# A nanobody against a Bacillales helix-turn-helix domain

A phenylalanine near the N-terminus, its ring set in the first helix, was the landmark of this site on a helix-turn-helix domain protein from Bacillales. The binder was a nanobody of 122 residues, numbered here sequentially rather than by an antibody scheme. All structures and binding outcomes came from prediction; nothing was measured in an assay.

Target sequence: MVFSEVIKKALETNGITPSELARKTGYSAQYIGDVLKGHRRWNETTLTKACDVLGLEIVIVQKPNADKVS

Starting nanobody: QVQLQESGGGLVQPGGSLTLSCAASGYTGRIVADGWFRQAPGKENEGVAAIDIDLGILTYADSVKGRFTISRDNAKDTVYLRMNSLKPEDTAIYYCASDIEHDETGEIEHYWGQGTQVTVSS

Predicted structure:
């Protein structure tokens, strides 16, 4: 998964383990492990917190349009 | 067969600009994320820029912020990396990667392009 690769490479650069990332972001180690392995998708909150810990620039653009009629 | 095809690499002087493109084909479904990665000689592969289409999030490595811009043309399923103020340390093979949700299975699979060389030298 694209963002799993982004975060894994940033962890290596910063010398931070997945367990440290979980602790610093407030998520469980299992949840962080699942997103890093690509078994679960990143959400905005988790990705934002991970990027903040790792010093990655994050830019939030206008979210996808949600005016579909159900 | 899914294919990601990078283009736009080349030789450029320091301070110059290049725009990389990556066109995706060979699937029925949608791209949910794109990324640009690079590998310089003797160095590890690193993330450069990425976009999550559903979340509307862009990320940039600290080393390229303010100089590189990721964007995409959703009608063509083509992702771009506009690179300005290029430095010798930006010399690398640049790879695009995409996560594609397949209509047939609903599964998201990760794909890589073959790479395009960028060389920044006087």
């Amino acid at each position: 998964m694209v963002f799993s690769e982004v975060i894994k490479k940033a962890l290596e650069t910063n010398g931070i383990t997945p367990s440290e990332l979980a602790r610093k972001t407030g998520y469980s180690a299992q949840y962080i492990g699942d997103v890093l392995k690509g078994h679960r998708r990143w959400n905005e909150t988790t990705l934002t917190k991970a990027c903040d810990v790792l010093g990655l620039e994050i830019v939030i653009v206008q979210k996808p349009n949600a005016d579909k009629v159900s | 067969q899914v294919q990601l095809q990078e283009s736009g690499g080349g030789l450029v002087q320091p301070g110059g600009s290049l725009t990389l493109s990556c066109a995706a084909s060979g699937y029925t479904g949608r791209i949910v994320a794109d990324g640009w990665f690079r590998q310089a000689p003797g160095k590890e592969n690193e993330g450069v820029a990425a976009i999550d289409i559903d979340l509307g999030i862009l990320t940039y490595a600290d080393s390229v912020k303010g100089r590189f811009t990721i964007s995409r043309d959703n009608a063509k399923d083509t992702v771009y990396l506009r690179m300005n103020s290029l430095k010798p340390e930006d010399t690398a093979i640049y790879y695009c990667a995409s996560d594609i949700e397949h209509d047939e299975t609903g599964e998201i699979e990760h794909y890589w392009g073959q790479g395009t060389q960028v060389t920044v030298s006087s």

In the starting model, the binder's Ala33, Ala50, Asp52 and Thr59 surrounded that ring, target Phe3. CDR2 and the adjoining framework ran along a target strand, with binder Gly56, Leu58 and Tyr60 making backbone hydrogen bonds to target Val61, Val59 and Glu57. CDR3 covered the target's N-terminal Met1 and Val2, while binder Asp54 formed a salt bridge with target Arg41.

Each step mutated the binder and was compared with the parent, the best design up to that point.

## Step 1: Asp34Asn, Leu55Phe, Asp99Trp

Together, Asp34Asn, Leu55Phe and Asp99Trp were predicted to diminish binding sharply. In the parent, Asp34 had grazed target Val2, Leu55 had rested on target Asn43, and Asp99 had lain against target Met1 and Val2, hydrogen-bonding to the latter's backbone. Tryptophan could hardly reproduce that bond, but with no reliable model of the complex, the cause stayed uncertain.

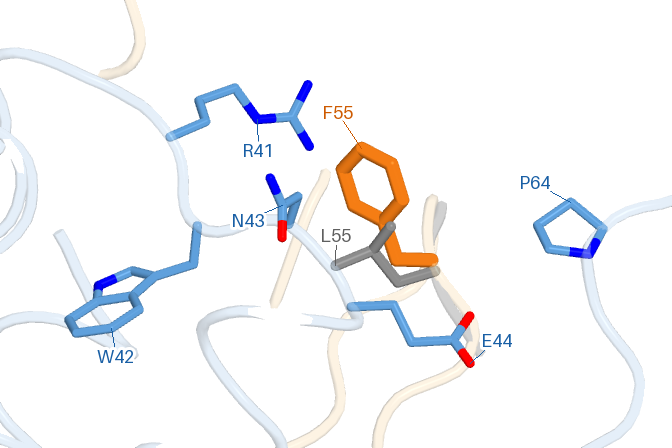
Leu55Phe laid onto the parent's pose near target Asn43 and Glu44, with the old side chain gray, the new one orange and target residues blue. In every panel, a dashed line is a polar contact in that particular model; the text goes by what most predictions agree on, which may be fewer bonds.

## Step 2: Leu55Val

Leu55Val gave a poorer predicted binder. This CDR2 side chain left target Asn43 and settled against target Glu44. Valine is shorter and branches closer to the backbone, so it probably could not reach the surface that leucine had covered.

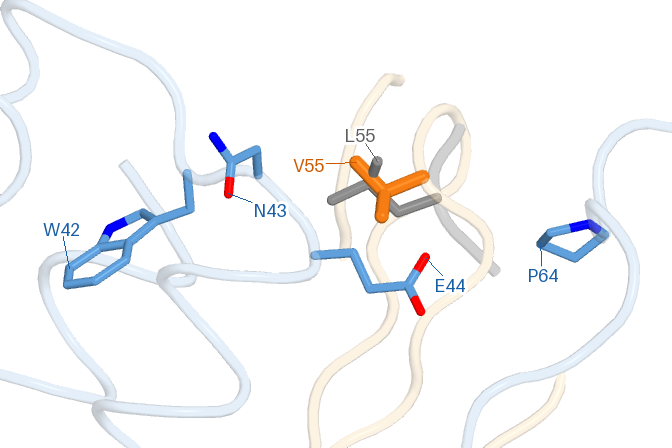
Leu55Val with target Trp42, Asn43 and Glu44.

## Step 3: Ala33Asn, Ala50Met, Ile57Lys

The combination of Ala33Asn, Ala50Met and Ile57Lys was computed to be strongly unfavorable, and no dependable pose emerged. Both alanines had sat against target Phe3, where larger residues might crowd the ring. Ile57 had contacted target Glu44, Leu47 and Ile58, a mostly hydrophobic patch that could be a costly place for lysine's charge.

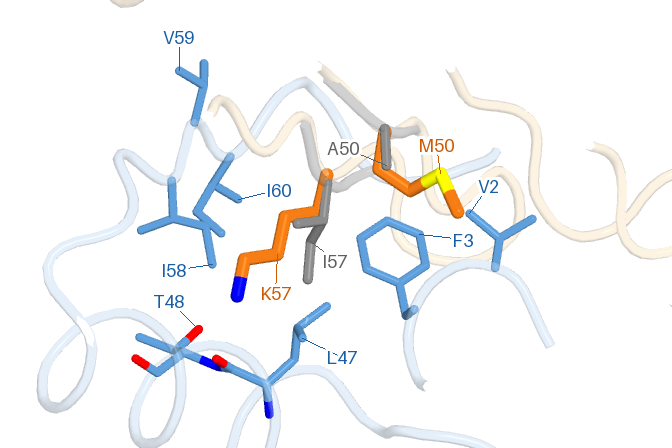
Ile57Lys and Ala50Met laid onto the parent's pose beside target Phe3, Leu47 and Ile58.

## Step 4: Ile108Arg

Ile108Arg was expected to enhance affinity, and the variant became the parent. Like isoleucine, this CDR3 arginine lay against target Met1 and Arg41. It also brought two positive charges close together, and binder Asp54 lost its salt bridge to Arg41. Arginines can stack through their flat guanidinium groups, but the contacts alone did not explain the gain.

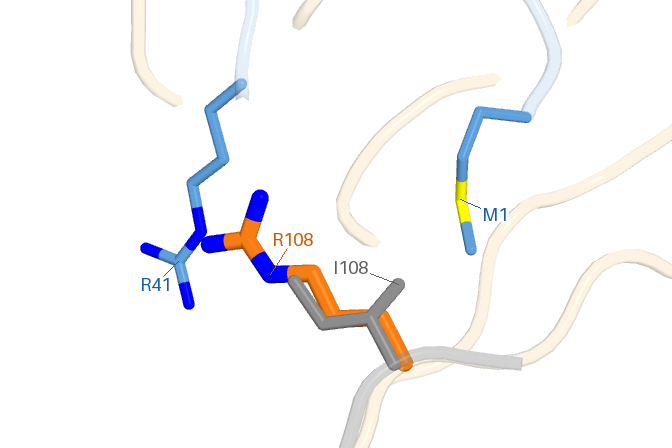
Ile108Arg with target Met1 and Arg41.

## Step 5: Gly56Leu, Asp99Leu

Gly56Leu with Asp99Leu made a much poorer predicted binder, which could not be placed with confidence. Gly56 had paired through its backbone with target Val61, a bond that leucine could in principle keep. Leucine at 99, however, had no polar group to offer the backbone of target Val2, making it the likelier suspect.

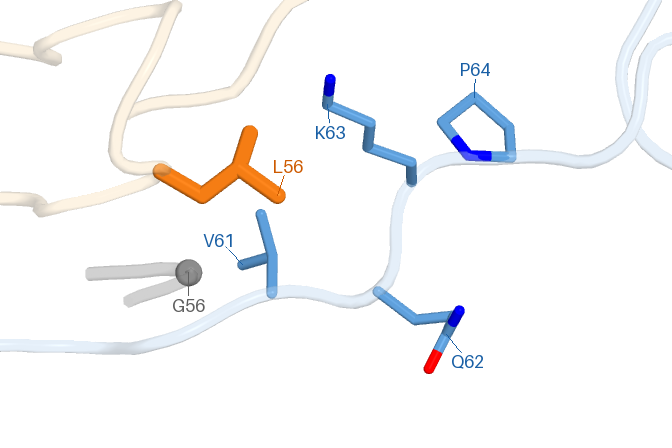
Gly56Leu beside target Val61, Gln62 and Lys63.

## Step 6: Asp52Asn

Asp52Asn alone was predicted to diminish binding severely. Asp52 of CDR2 had lain against target Phe3, and the variant yielded no trustworthy complex. Since asparagine is almost the same size, the carboxylate itself probably mattered, through its charge or by organizing the loop. Contact with the ring did not account for such sensitivity.

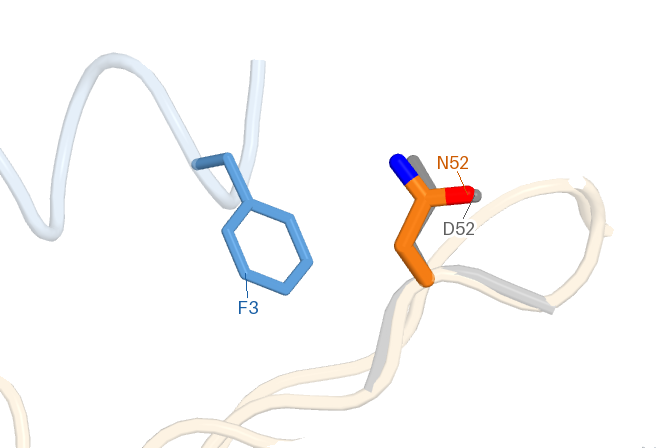
Asp52Asn next to target Phe3.

## Step 7: Asp34His, Ala50Gly

Asp34His and Ala50Gly were expected to reduce affinity greatly, leaving the pose unresolved. Asp34 had only brushed target Val2, whereas Ala50 had pressed its methyl group against target Phe3. Glycine may have left a gap there and loosened the binder's strand, although the bulkier histidine could also have contributed.

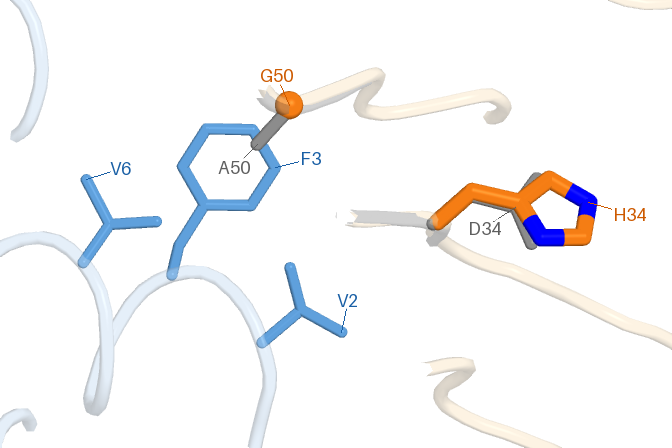
Ala50Gly and Asp34His laid onto the parent's pose near target Val2, Phe3 and Val6.

## Step 8: Gly35Arg, Ile51Leu, Ser98Asp

Gly35Arg, Ile51Leu and Ser98Asp together were computed to be highly unfavorable. Gly35 and Ser98 had made glancing contact with target Val2, as had Ile51 with target Phe3. No convincing complex was found; perhaps the new charges, particularly on the long arginine, did not fit so near the hydrophobic helix face.

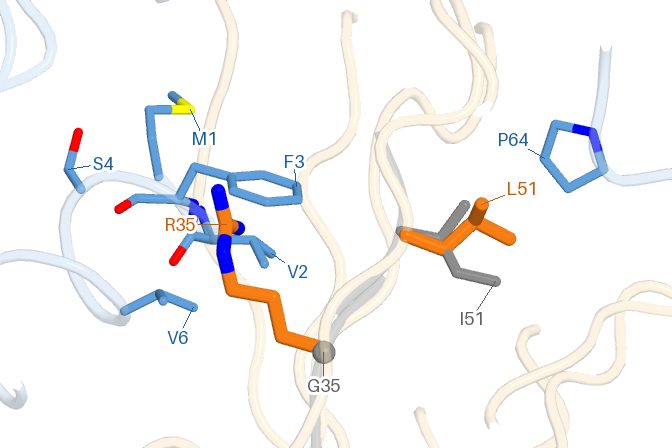
Gly35Arg and Ile51Leu laid onto the parent's pose near target Val2, Phe3 and Val6.

## Step 9: Ile53Tyr, Ile57Met, Asp99Gly

With Ile53Tyr, Ile57Met and Asp99Gly, the nanobody was a far poorer predicted binder and had no settled pose. Ile53 had made no consistent contact, but Ile57 had fitted against target Glu44, Leu47, Ile58 and Ile60. Methionine changed that shape while glycine removed the side chain facing target Met1 and Val2, and either might have been costly.

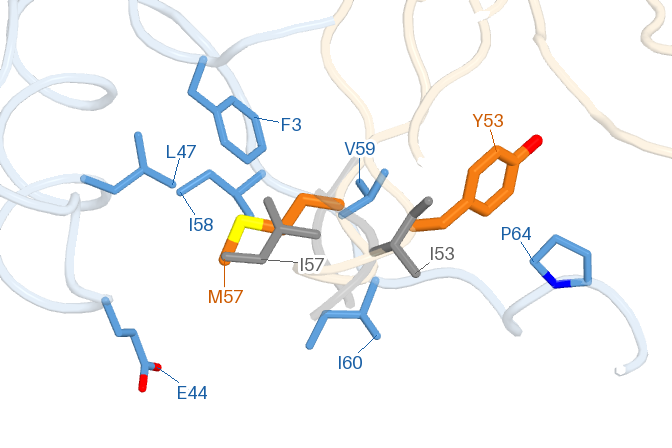
Ile57Met and Ile53Tyr with target Phe3, Leu47, Ile58 and Ile60.

## Step 10: Ser98Val

Ser98Val left predicted binding essentially unchanged, so the parent was kept. Valine skimmed target Val2 just as serine had, apparently adding little useful surface. Elsewhere, binder Leu58 lost its packing against target Val59.

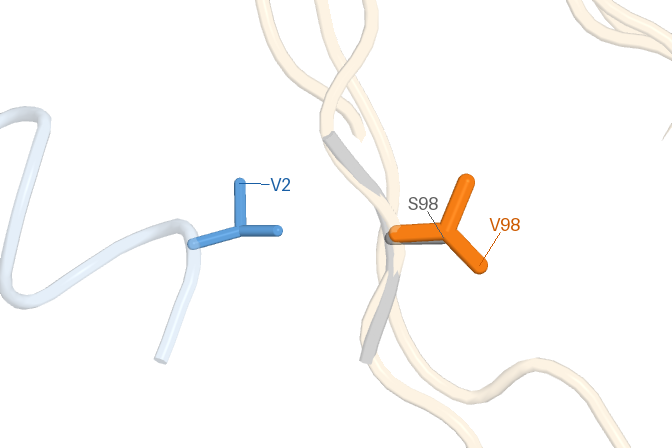
Ser98Val near target Val2.

## Step 11: Gly56Arg, Thr59Met

Gly56Arg and Thr59Met were predicted to boost binding, and both were carried forward. Threonine had reached only target Phe3; methionine extended to target Val6, Leu56 and Ile58 as well, plausibly filling a hydrophobic recess between helix and strand. Arg56 kept the backbone bond to target Val61 and laid its side chain along Val61 and Lys63.

Binder Asp62 and His110 also gained contact with target Gly55 and Glu5, respectively, while Ile57 left target Leu47 and Leu58 slipped off the side of target Val59. The benefit could not be divided between the mutations.

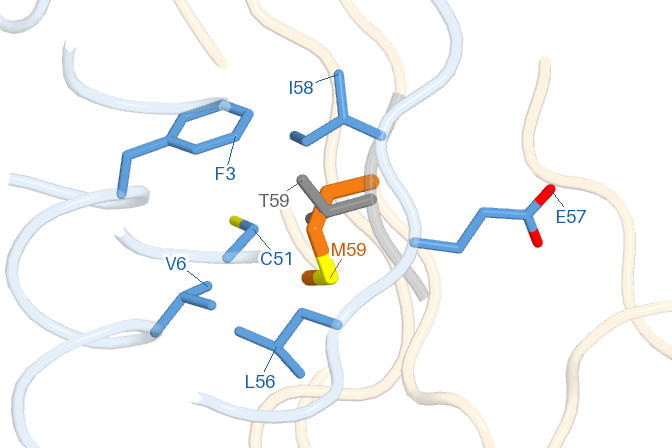
Thr59Met among target Phe3, Val6, Leu56 and Ile58.

## Step 12: Asp34Ser, Arg108Leu

Pairing Asp34Ser with Arg108Leu was computed to be unfavorable. Ser34 remained at the fringe of target Val2, and Leu108 still met target Met1 and Arg41, without the adjacent positive charge. However, binder His110 lost its hydrogen bond to the Val2 backbone and its contact with target Glu5, suggesting that CDR3 was less well seated.

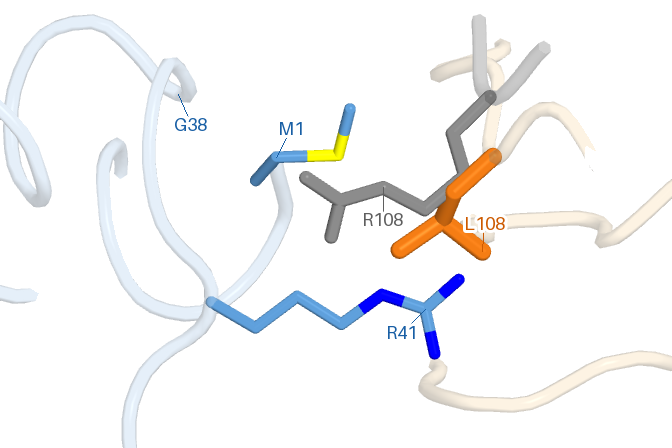
Arg108Leu with target Met1 and Arg41.

## Step 13: Val32Glu, Gly35Val, Asp99Leu

Val32Glu, Gly35Val and Asp99Leu were expected to reduce affinity markedly, and the binding mode became uncertain. Val32 had no regular partner on the target. Valine at 35 added bulk near target Val2, while leucine at 99 again removed the group that had bonded to its backbone; both were plausible causes.

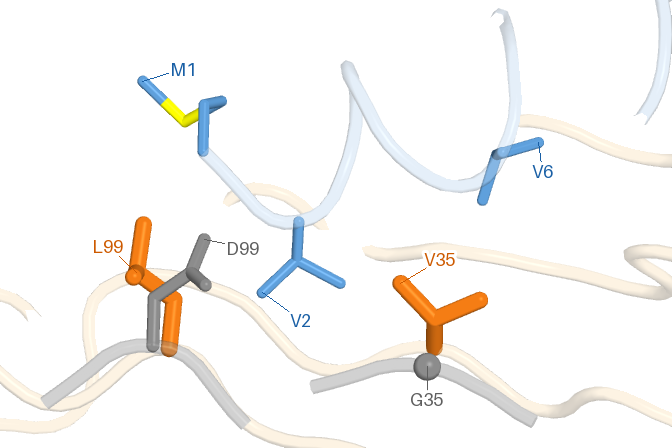
Asp99Leu and Gly35Val near target Met1, Val2 and Val6.

## Step 14: Val32Pro, Ile57Asn, Met59His

Val32Pro, Ile57Asn and Met59His produced a much poorer predicted binder without a credible pose. Ile57 and Met59 had between them covered target Phe3, Val6, Leu56, Ile58 and Ile60, a greasy surface that probably suited polar replacements badly. Proline at 32, though outside the contacts, might also have distorted CDR1.

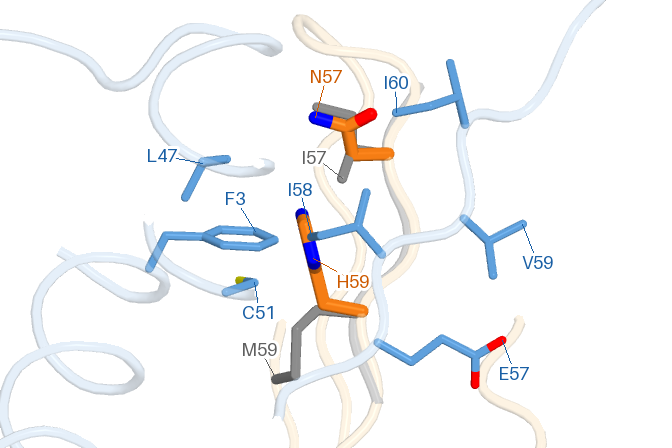
Met59His and Ile57Asn laid onto the parent's pose beside target Phe3, Ile58 and Ile60.

## Step 15: Asp52Gly, Ile57Gln, Asp99Gln

Asp52Gly, Ile57Gln and Asp99Gln were predicted to diminish binding drastically, with no reliable complex to inspect. They removed the carboxylate beside target Phe3, put an amide where isoleucine had met target Ile58 and Ile60, and altered the partner of the target Val2 backbone. Given step 6, losing Asp52 might have been enough.

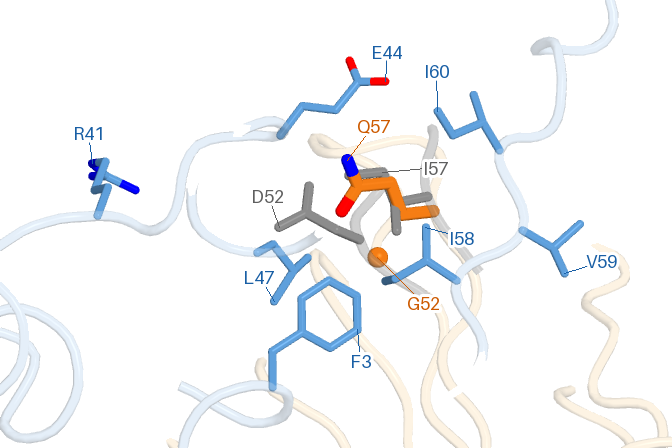
Ile57Gln and Asp52Gly with target Phe3, Arg41, Ile58 and Ile60.

## Step 16: Asp34Gly, Leu58Met, His110Glu

Asp34Gly, Leu58Met and His110Glu were computed to be favorable, and the variant became the parent. Met58 preserved the backbone bond to target Val59 and lay across both Val59 and Val61, where leucine had covered only Val61. Glu110 hydrogen-bonded to the backbone of target Met1, whereas histidine had bonded to that of Val2. An acid may suit the N-terminus, although it came close to the like-charged target Glu5. Gly34 stayed marginal to Val2.

Binder Ile57 gained target Phe3 and Leu47, and Met59 traded target Ile58 for Ile7. Binder Ala33 and Asp62 lost target Val2 and Gly55, respectively. No single mutation could be credited.

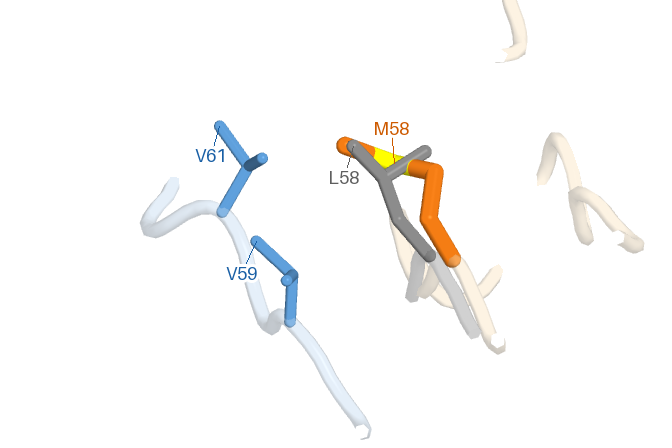
Leu58Met against target Val59 and Val61.

## Step 17: Arg56Gly, Arg108Ile

The reversions Arg56Gly and Arg108Ile were expected to reduce affinity. Gly56 kept the backbone bond to target Val61 but gave up the packing on Val61 and Lys63, while Ile108 still touched target Met1 and Arg41. A new salt bridge from binder Asp52 to Arg41 and contact between binder Phe37 and target Val2 evidently did not compensate. This agreed with step 4, but left the separate value of Arg56 open.

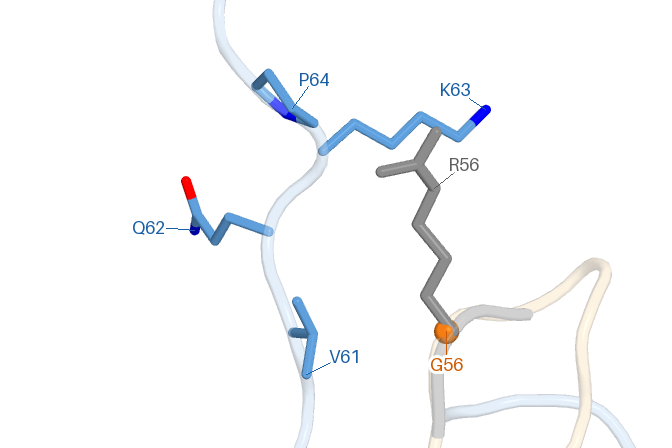
Arg56Gly beside target Val61 and Lys63.

## Step 18: Gly35His, Ser98Trp

Gly35His with Ser98Trp was computed to be very unfavorable, and no firm pose was obtained. Both original residues were small and only just reached target Val2. Two aromatic rings probably needed more room than the interface, or the nanobody's own fold, could provide.

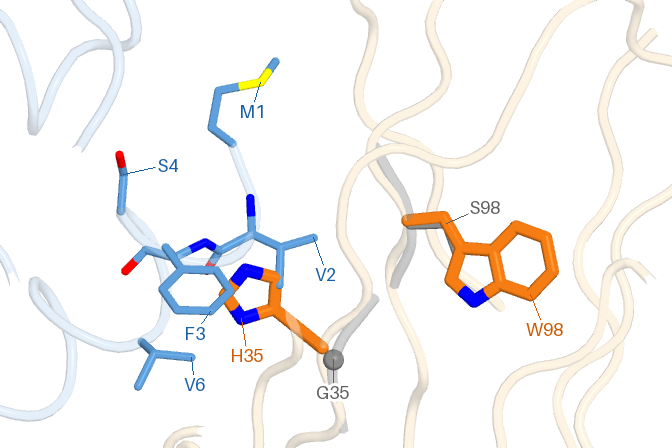
Gly35His and Ser98Trp laid onto the parent's pose near target Met1, Val2 and Phe3.

## Step 19: Asp54Gln, Ser98Glu, Glu110Gly

Asp54Gln, Ser98Glu and Glu110Gly gave a poorer predicted binder. Gln54, like the parent's aspartate, had no stable contact, and Glu98 only brushed target Met1 and Val2. Gly110 lost the hydrogen bond to Met1 and most of the packing there, a plausible source of the decline. Binder Asp99 and Trp112 picked up contacts with Met1 and Ala33 regained Val2, but Arg108 left Met1 and Ile57 withdrew from target Phe3 and Ile60.

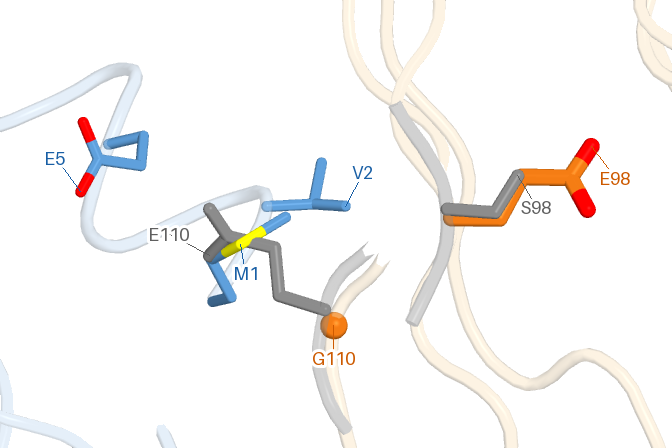
Glu110Gly and Ser98Glu with target Met1, Val2 and Glu5.

## The resulting design

The best design came from step 16 and carried Asp34Gly, Gly56Arg, Leu58Met, Thr59Met, Ile108Arg and His110Glu. It was a far better predicted binder than the start, with a confidently modelled interface.

Final nanobody: QVQLQESGGGLVQPGGSLTLSCAASGYTGRIVAGGWFRQAPGKENEGVAAIDIDLRIMMYADSVKGRFTISRDNAKDTVYLRMNSLKPEDTAIYYCASDIEHDETGEREEYWGQGTQVTVSS

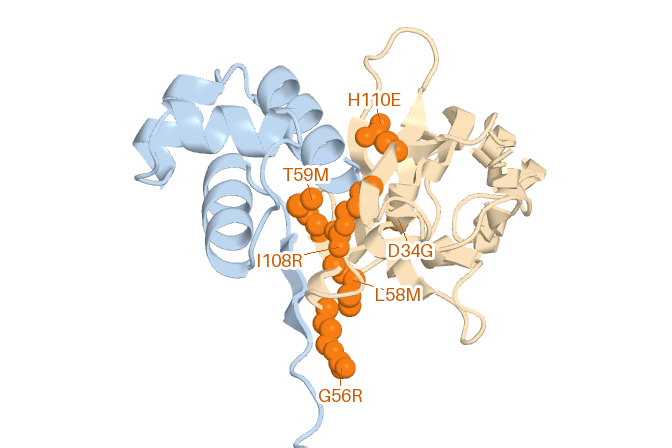
The final complex, with the target pale blue, the binder pale orange and side chains that differ from the start as orange spheres.

## What the target wanted

The predictions favored close hydrophobic packing around target Phe3, with alanines at binder positions 33 and 50, isoleucine at 57 and methionine at 59. In the final model, Met59 also reached target Val6, Ile7, Cys51 and Leu56. Alongside, binder Arg56, Met58 and Tyr60 paired with the target strand through their backbones and covered it with large side chains. Framework Phe37 rested on the first helix.

At the target's N-terminus, the favored design offered hydrogen-bond acceptors from Asp99 and Glu110. Where single mutations isolated a preference, the predictions favored aspartate over asparagine at binder position 52, leucine over valine at 55, and arginine over isoleucine at 108 despite the neighboring target Arg41.

They argued against replacing binder Asp99 or Ile57, altering Ala50 or enlarging Gly35. Every such variant fared much worse in prediction, although each carried other mutations, so these warnings were less certain than the one against removing the carboxylate of Asp52.